A nanobody against a bacterial Sel1 repeat family protein

The target was a bacterial Sel1 repeat family protein: MEKKGDENPMSQTLSHQQNLVKNFLKGINFSILLAVFSFSSASFANDFDEGLEAIHGTDYKKALKILVPLASKGHAPSQYNLGVMHEWGNGVPKDYVKAMKWYRLSAKGSHKDAQNNLGAMYSKGEGTEQNFINALKWFLISAENGSEAGIKNIDIIEKRMSQEQITKARKLAREWSKKHREKEL

The starting nanobody, numbered sequentially along its chain, was: QVQLVESGGGVVQPGRSLRLSCAASGFSFKIISMGWYRQAPGKQRELVARINLVIEEINYADSVKGRFTISRDNSKNTMYLQMNSLKPEDTAVYYCAAFILDSSGNARNHWGQGTQVTVSS

Predicted structure:
Amino acid sequence: MEKKGDENPMSQTLSHQQNLVKNFLKGINFSILLAVFSFSSASFANDFDEGLEAIHGTDYKKALKILVPLASKGHAPSQYNLGVMHEWGNGVPKDYVKAMKWYRLSAKGSHKDAQNNLGAMYSKGEGTEQNFINALKWFLISAENGSEAGIKNIDIIEKRMSQEQITKARKLAREWSKKHREKEL
Amino acid sequence: QVQLVESGGGVVQPGRSLRLSCAASGFSFKIISMGWYRQAPGKQRELVARINLVIEEINYADSVKGRFTISRDNSKNTMYLQMNSLKPEDTAVYYCAAFILDSSGNARNHWGQGTQVTVSS
């Protein structure tokens, strides 16, 4: 789980391993699928599961054929997985700009791991200019949605930020959450 | 296993105050948000007040704004609801709820068993 539990999320010395990406996707995607589709049609859930199975089998052509249509329809878990595939070059050339595009779409759909990874890309300047305020904003949003990695990244990134920058990031996170907030627990 | 335990409910006259407490206990957990919900007989459970510990935001239902105050002990996993100027329509079972990240990295909602508040003359 290269993004979660990383002692320094700004250091990527070992996080590029494709096996780590597969294990990370397997555990997280299964949980997210169950949470997202607890009251949805079984057909939609089956398509996504098939996409994940293709990723696990390293059949990335099949994974893209399944996940791209789902992502185009706004399916946040599929958008997240396309982001990961572009970030690491799985079945597509490595491309941080495309990875960020997919992570932004997935993050807008309240996908906590996409929100965390979007924050991480801002903190490193991958696919975008480095921006600690936007990084902290997205880590806060991710943590609010239950991301352990987001919680840890808040503690790390704040040590590199002024209090004024931290205050601004928290304001931006509150504004985003108010606009996208679910009404109840 | 995380447990939420409410206390402080009771029977009071209109206009009086009560203070509810909710203590969270268990092994190796982090609270993301905590709040109070209530359910009156024959009605749906509704949010009363919530603290988001990550973005540091507090929300109140319109029906309790200015009368109820949610707070937290800085050193403890204990949340409070100060209920002032109580009205008969505040009569309900009050539930503590929390969104909690456990040691396995899973976040889910936890609920207490509830405490009765009755406001009557």
């Amino acid at each position: 789980m290269e993004k979660k539990g990383d002692e320094n999320p700004m250091s990527q010395t070992l996080s590029h391993q494709q096996n780590l990406v597969k294990n990370f996707l397997k555990g997280i995607n299964f949980s997210i699928l169950l949470a997202v589709f607890s009251f949805s049609s079984a057909s939609f859930a089956n398509d996504f599961d098939e996409g994940l199975e293709a990723i696990h089998g390293t059949d990335y052509k099949k994974a893209l054929k399944i996940l791209v249509p789902l992502a185009s329809k706004g399916h946040a878990p599929s958008q997240y997985n396309l982001g990961v595939m572009h970030e690491w070059g799985n079945g597509v050339p490595k491309d941080y700009v495309k990875a960020m595009k997919w992570y932004r779409l997935s993050a807008k759909g309240s996908h906590k791991d996409a929100q965390n990874n979007l924050g991480a890309m801002y903190s490193k300047g991958e696919g975008t200019e480095q921006n600690f305020i936007n990084a902290l904003k997205w880590f806060l949003i991710s943590a609010e949605n239950g991301s352990e990695a987001g919680i840890k990244n808040i503690d790390i990134i704040e040590k590199r930020m002024s209090q004024e920058q931290i205050t601004k990031a928290r304001k931006l996170a509150r504004e985003w959450s108010k606009k996208h907030r679910e009404k109840e627990l | 296993q995380v447990q939420l335990v409410e206390s402080g409910g009771g029977v009071v006259q209109p206009g009086r105050s009560l203070r509810l407490s909710c203590a969270a206990s268990g092994f190796s957990f982090k609270i993301i948000s905590m709040g109070w919900y209530r359910q009156a007989p024959g009605k749906q459970r509704e949010l009363v007040a919530r603290i988001n510990l990550v973005i540091e935001e507090i929300n109140y239902a319109d029906s309790v704004k200015g009368r109820f105050t949610i707070s937290r002990d800085n050193s403890k996993n204990t949340m409070y609801l100060q209920m002032n100027s109580l009205k008969p329509e505040d009569t309900a079972v009050y539930y503590c709820a929390a969104f909690i990240l456990d040691s396995s990295g899973n976040a889910r909602n936890h609920w207490g068993q509830g405490t009765q508040v009755t406001v009557s003359s």

The structures and binding effects described here, though plausible, are computed predictions rather than measurements.

The first candidate, carrying I31L and N52Q, outperformed the starting design in predicted binding, and both mutations were kept. In the binder's CDR2 loop, Asn52 had hydrogen-bonded to target Glu144; the longer Gln52 still lay against it but bonded to target Ser177. Glu144 now bonded to the backbone of binder Val54 and Ile55, perhaps outweighing a lost salt bridge between binder Glu57 and target Arg181. Position 31, in CDR1, made no steady contact in either form.

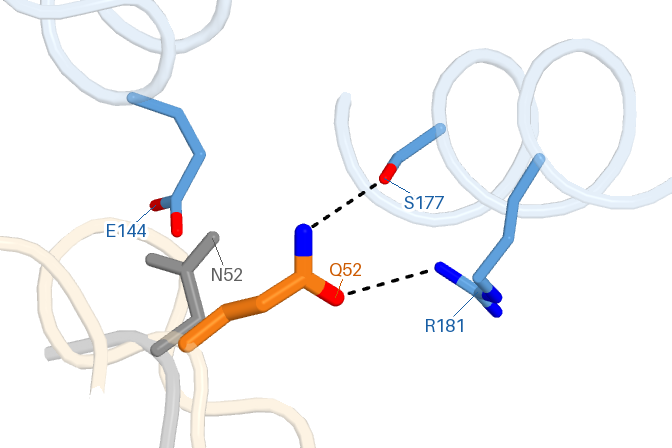
N52Q, with the old side chain gray, the new one orange, and target Glu144, Ser177 and Arg181 blue. The close-ups each come from a single predicted structure, whose polar contacts are dashed; the discussion ignores those that don't recur across predictions.

With N59E in place, the binder was predicted to underperform the best design so far. Its Asn59 had rested against target Arg181, and glutamate turned that contact into a salt bridge. However, binder Gln52 switched its hydrogen bond from target Ser177 to Glu144, and binder Val54 lost its hold on Glu144, which may have cost more than the charge pair offered.

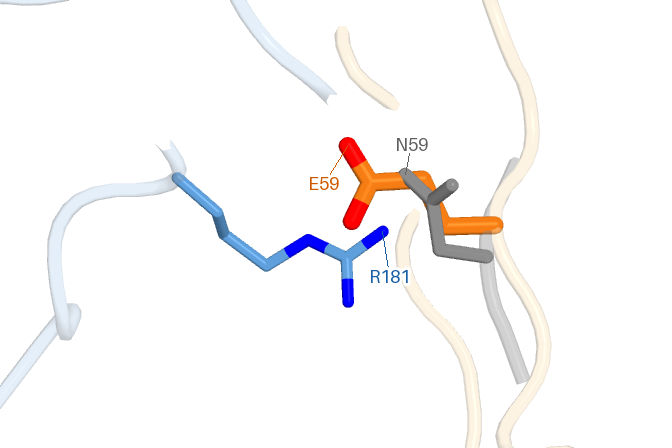
N59E beside target Arg181.

The sequence containing V54A and A107G was predicted to bind far more loosely. Binder Val54 had packed against target Leu140, Ala143 and Glu144, and Ala107, in CDR3, against target Gly146. Both mutations removed nonpolar surface, but the candidate could not be placed reliably on the target, and neither can be blamed alone.

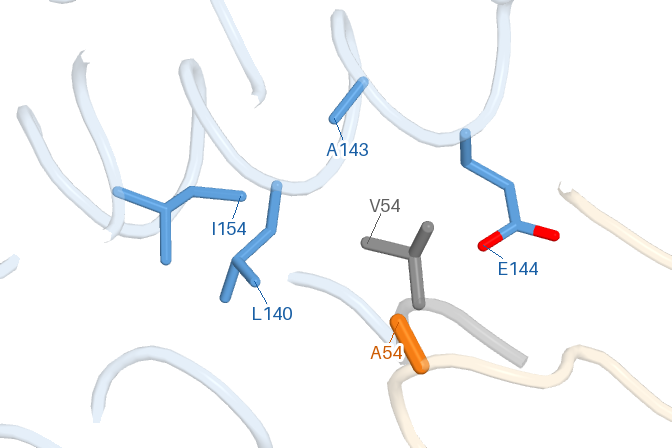
V54A laid onto the earlier design's pose, with target Leu140, Ala143, Glu144 and Ile154.

The next candidate introduced F99N and L101Y, and the computed outcome was a steep decline. In CDR3, Phe99 had covered target loop residues Asn145 and Gly146, while Leu101 lay against target Glu148. No dependable bound arrangement emerged. Losing a flat ring at one site or adding bulk at the other could have been responsible.

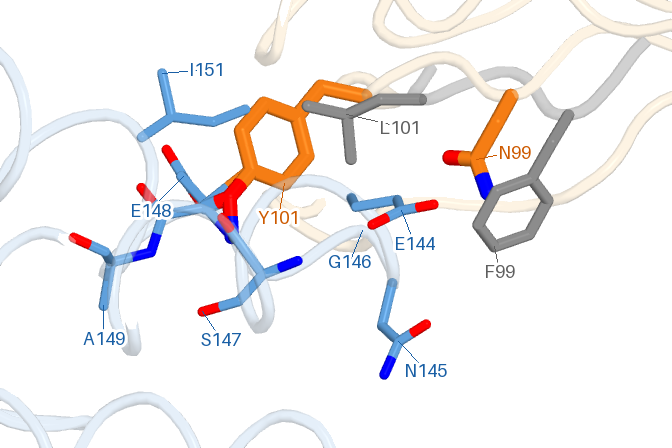
F99N and L101Y near target Glu144, Asn145, Gly146, Glu148 and Ile151.

The L101I candidate fell short of the best design so far in predicted binding. The side chain's contact moved from target Glu148 to Gly146. Isoleucine matches leucine in size but branches nearer the backbone, so shape probably mattered here.

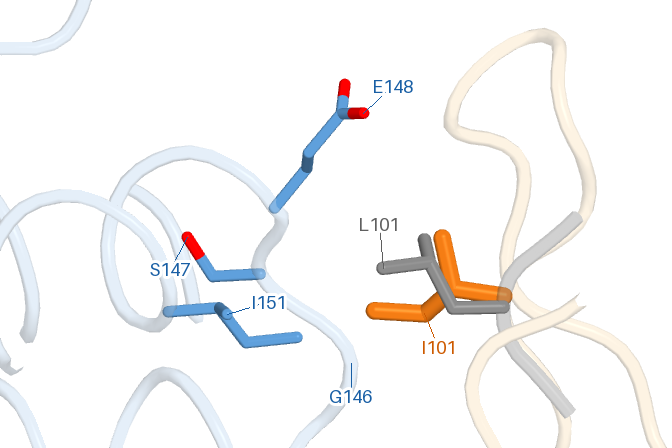
L101I, with the old binder laid onto the new pose, near target Gly146, Ser147, Glu148 and Ile151.

With V54F in place, the binder was predicted to outbind the best design so far, and the mutation was carried forward. Phe54 gave up valine's contact with target Leu140 but reached Ile151 and Ile154, keeping the packing on Ala143 and Glu144 and the backbone hydrogen bonds to Glu144 and Arg170. The ring seemed to fill a hydrophobic patch on the target's helices more completely. Nearby, binder Leu53 gained a backbone bond to Glu144, and binder Ile55 and Glu56 settled against Glu144 and Arg170, respectively.

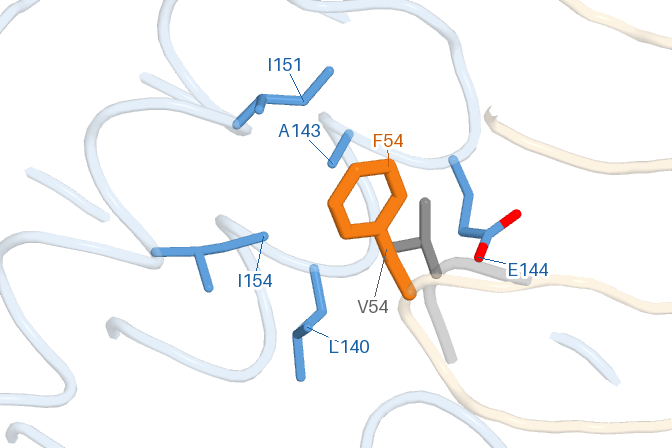
V54F among target Leu140, Ala143, Glu144, Ile151 and Ile154.

The sequence containing F54N and I55W was expected to bind much more loosely. Binder Ile55 had fitted against target Glu144, Ala173 and Arg174, next to the patch covered by Phe54. Asparagine would suit that oily patch poorly, and tryptophan might crowd its neighbours, but there was no trustworthy model of the complex to separate these possibilities.

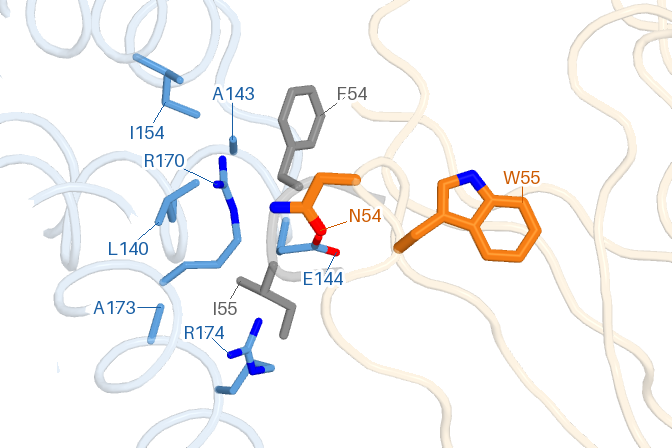
F54N and I55W laid onto the earlier design's pose, with target Leu140, Ala143, Glu144, Ile154, Arg170, Ala173 and Arg174.

Another candidate combined E57D and A107Q, and predicted binding declined sharply. Binder residue 57 still lay against target Arg174, while Gln107 kept the contact with target Gly146 and added one with Lys112. Binder Ile55 also reached target Leu140. These contacts did not explain the loss.

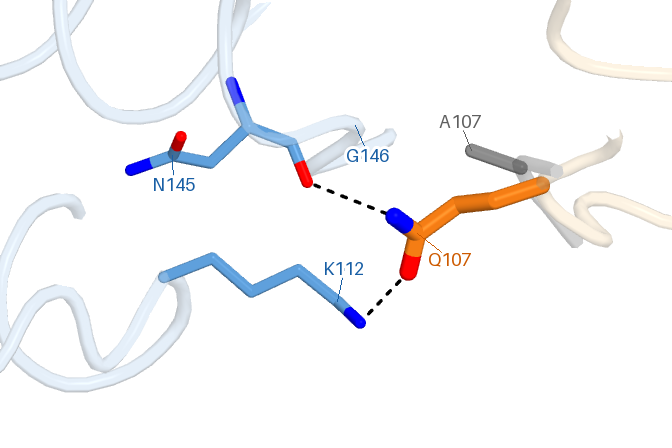
A107Q near target Lys112, Asn145 and Gly146.

The candidate with Q52K and N109D surpassed the best design so far in modelled binding, and both mutations were retained. Like glutamine, Lys52 lay along target Glu144 and hydrogen-bonded to Ser177. Its positive charge may have suited the acidic neighbour, although no salt bridge appeared. Binder Glu57 gained a hydrogen bond to Ser177, binder Ile55 met target Leu140, and binder Arg50 no longer sat close to the like-charged target Arg181. Position 109, in CDR3, had no steady contact before or after, but an indirect contribution remained possible.

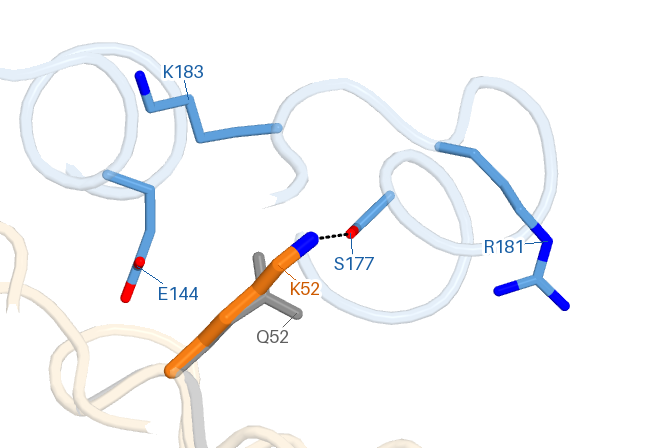
Q52K near target Glu144, Ser177, Arg181 and Lys183.

With G35D in place, the binder was predicted to fall far behind the best design so far. Neither residue at this CDR1 position steadily touched the target, so the contacts gave no explanation. A charged side chain where glycine had none may have disturbed the nanobody's own packing.

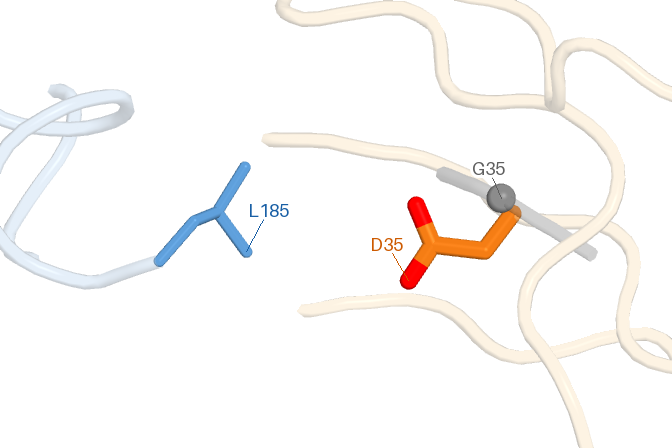
G35D shown with target Leu185.

The sequence containing L53F and F99Y was predicted to bind about as tightly as the best design so far, and was not adopted. Binder residue 53 bonded to target Glu144 through its backbone, which phenylalanine did just as leucine had. Tyr99 preserved the ring's packing on target Asn145 and Gly146 and added a hydrogen bond to the Asn145 backbone, without evident net benefit.

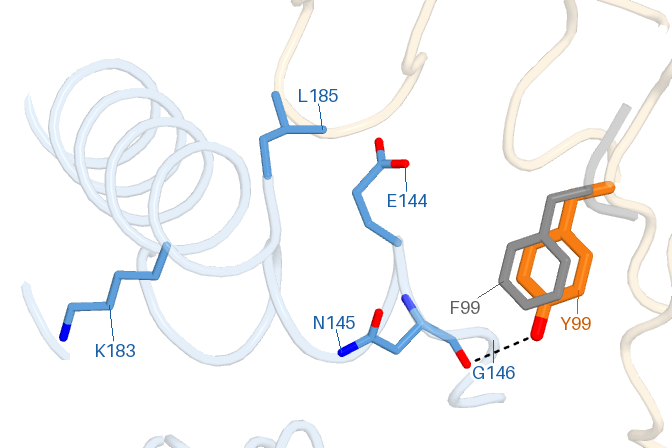
F99Y near target Glu144, Asn145, Gly146, Lys183 and Leu185.

The mutation M34H was made next, and computed binding was essentially unchanged. Neither methionine nor histidine at this CDR1 position held a contact with the target, consistent with the neutral result. Methionine was kept.

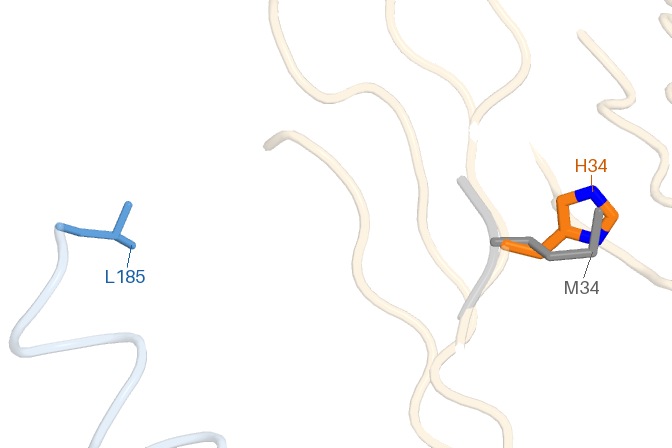
M34H shown with target Leu185.

The candidate with G105A and A107M greatly underperformed the best design so far in predicted binding. Binder Ala105 packed against target Glu148, which glycine had only grazed, but Met107 merely brushed target Asn145 and Gly146. Binder Phe99 lost both of those loop residues, although Leu101 picked up Gly146. The added bulk may have unseated that part of CDR3.

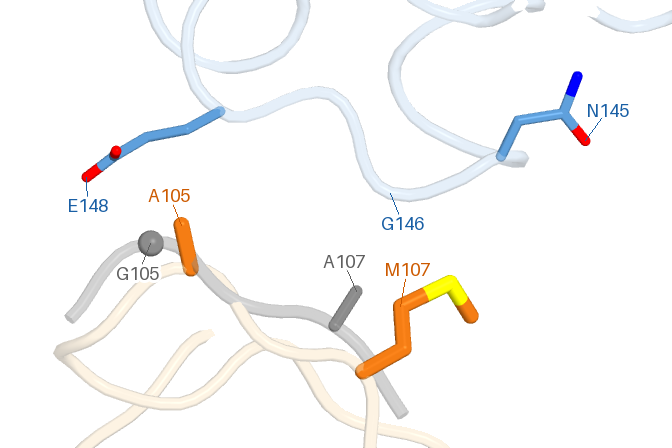
G105A and A107M near target Asn145, Gly146 and Glu148.

With R50Y and F99W in place, the binder was expected to trail the best design so far. Its residue 50 stayed marginal, exchanging a faint contact with target Leu185 for one with Arg181. Trp99 spread across target Glu144 as well as Asn145 and Gly146, but binder Ala107 came off Gly146. The larger ring may have displaced it, though the two mutations were not tested separately.

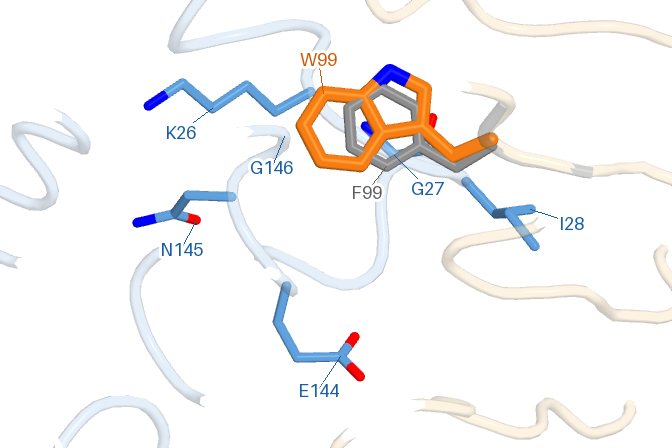
F99W, with the old binder laid onto the new pose, near target Lys26, Gly27, Ile28, Glu144, Asn145 and Gly146.

The sequence containing K52S and F54L was predicted to bind far more weakly. The short Ser52 hydrogen-bonded to target Glu144 instead of Ser177, and Leu54 no longer reached target Ile151 or Ile154. Binder Leu53 and Ile55 lost their backbone bonds to Glu144, and binder Arg50 again approached target Arg181. Together, the smaller side chains appeared to loosen much of CDR2.

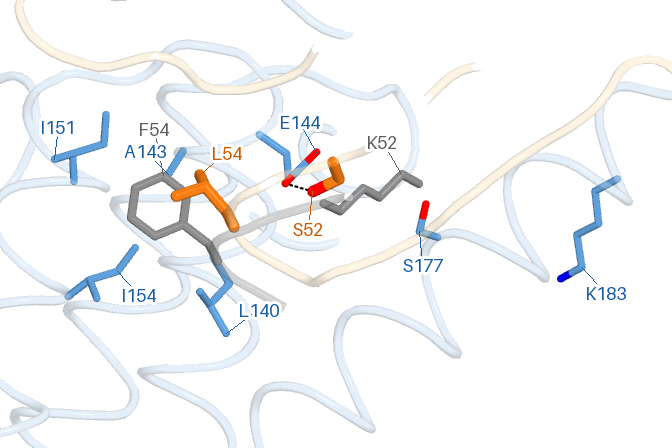
K52S and F54L near target Leu140, Ala143, Glu144, Ile151, Ile154 and Ser177.

The best design overall was the ninth candidate, which differed from the start by I31L, N52K, V54F and N109D. It had a confidently modelled interface and was predicted to bind far better than the starting nanobody.

Its sequence was: QVQLVESGGGVVQPGRSLRLSCAASGFSFKLISMGWYRQAPGKQRELVARIKLFIEEINYADSVKGRFTISRDNSKNTMYLQMNSLKPEDTAVYYCAAFILDSSGNARDHWGQGTQVTVSS

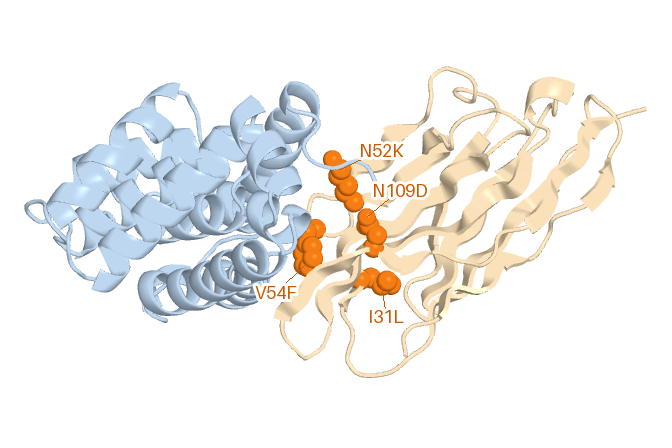
The final complex, with the target pale blue, the binder pale orange, and side chains that differ from the start as orange spheres.

For this target, the predictions favored an interface carried by CDR2, with the backbone of binder residues 53 to 55 hydrogen-bonded to target Glu144. The clearest preference, supported by a single mutation, was for phenylalanine at binder position 54, reaching target Ile151 and Ile154. The better designs also had a long polar side chain at 52, lysine in the best, reaching target Ser177, and kept isoleucine at 55 against target Arg174. In CDR3, they favored phenylalanine or tyrosine at 99 over target Asn145 and Gly146, leucine at 101 against target Glu148, and alanine at 107, although every replacement of that alanine came with a second mutation.

The predictions argued against small or polar residues at binder position 54, aspartate at 35, and substantial extra bulk where CDR3 met the target loop. They also gave no reward for a new salt bridge that came at the expense of the existing CDR2 contacts.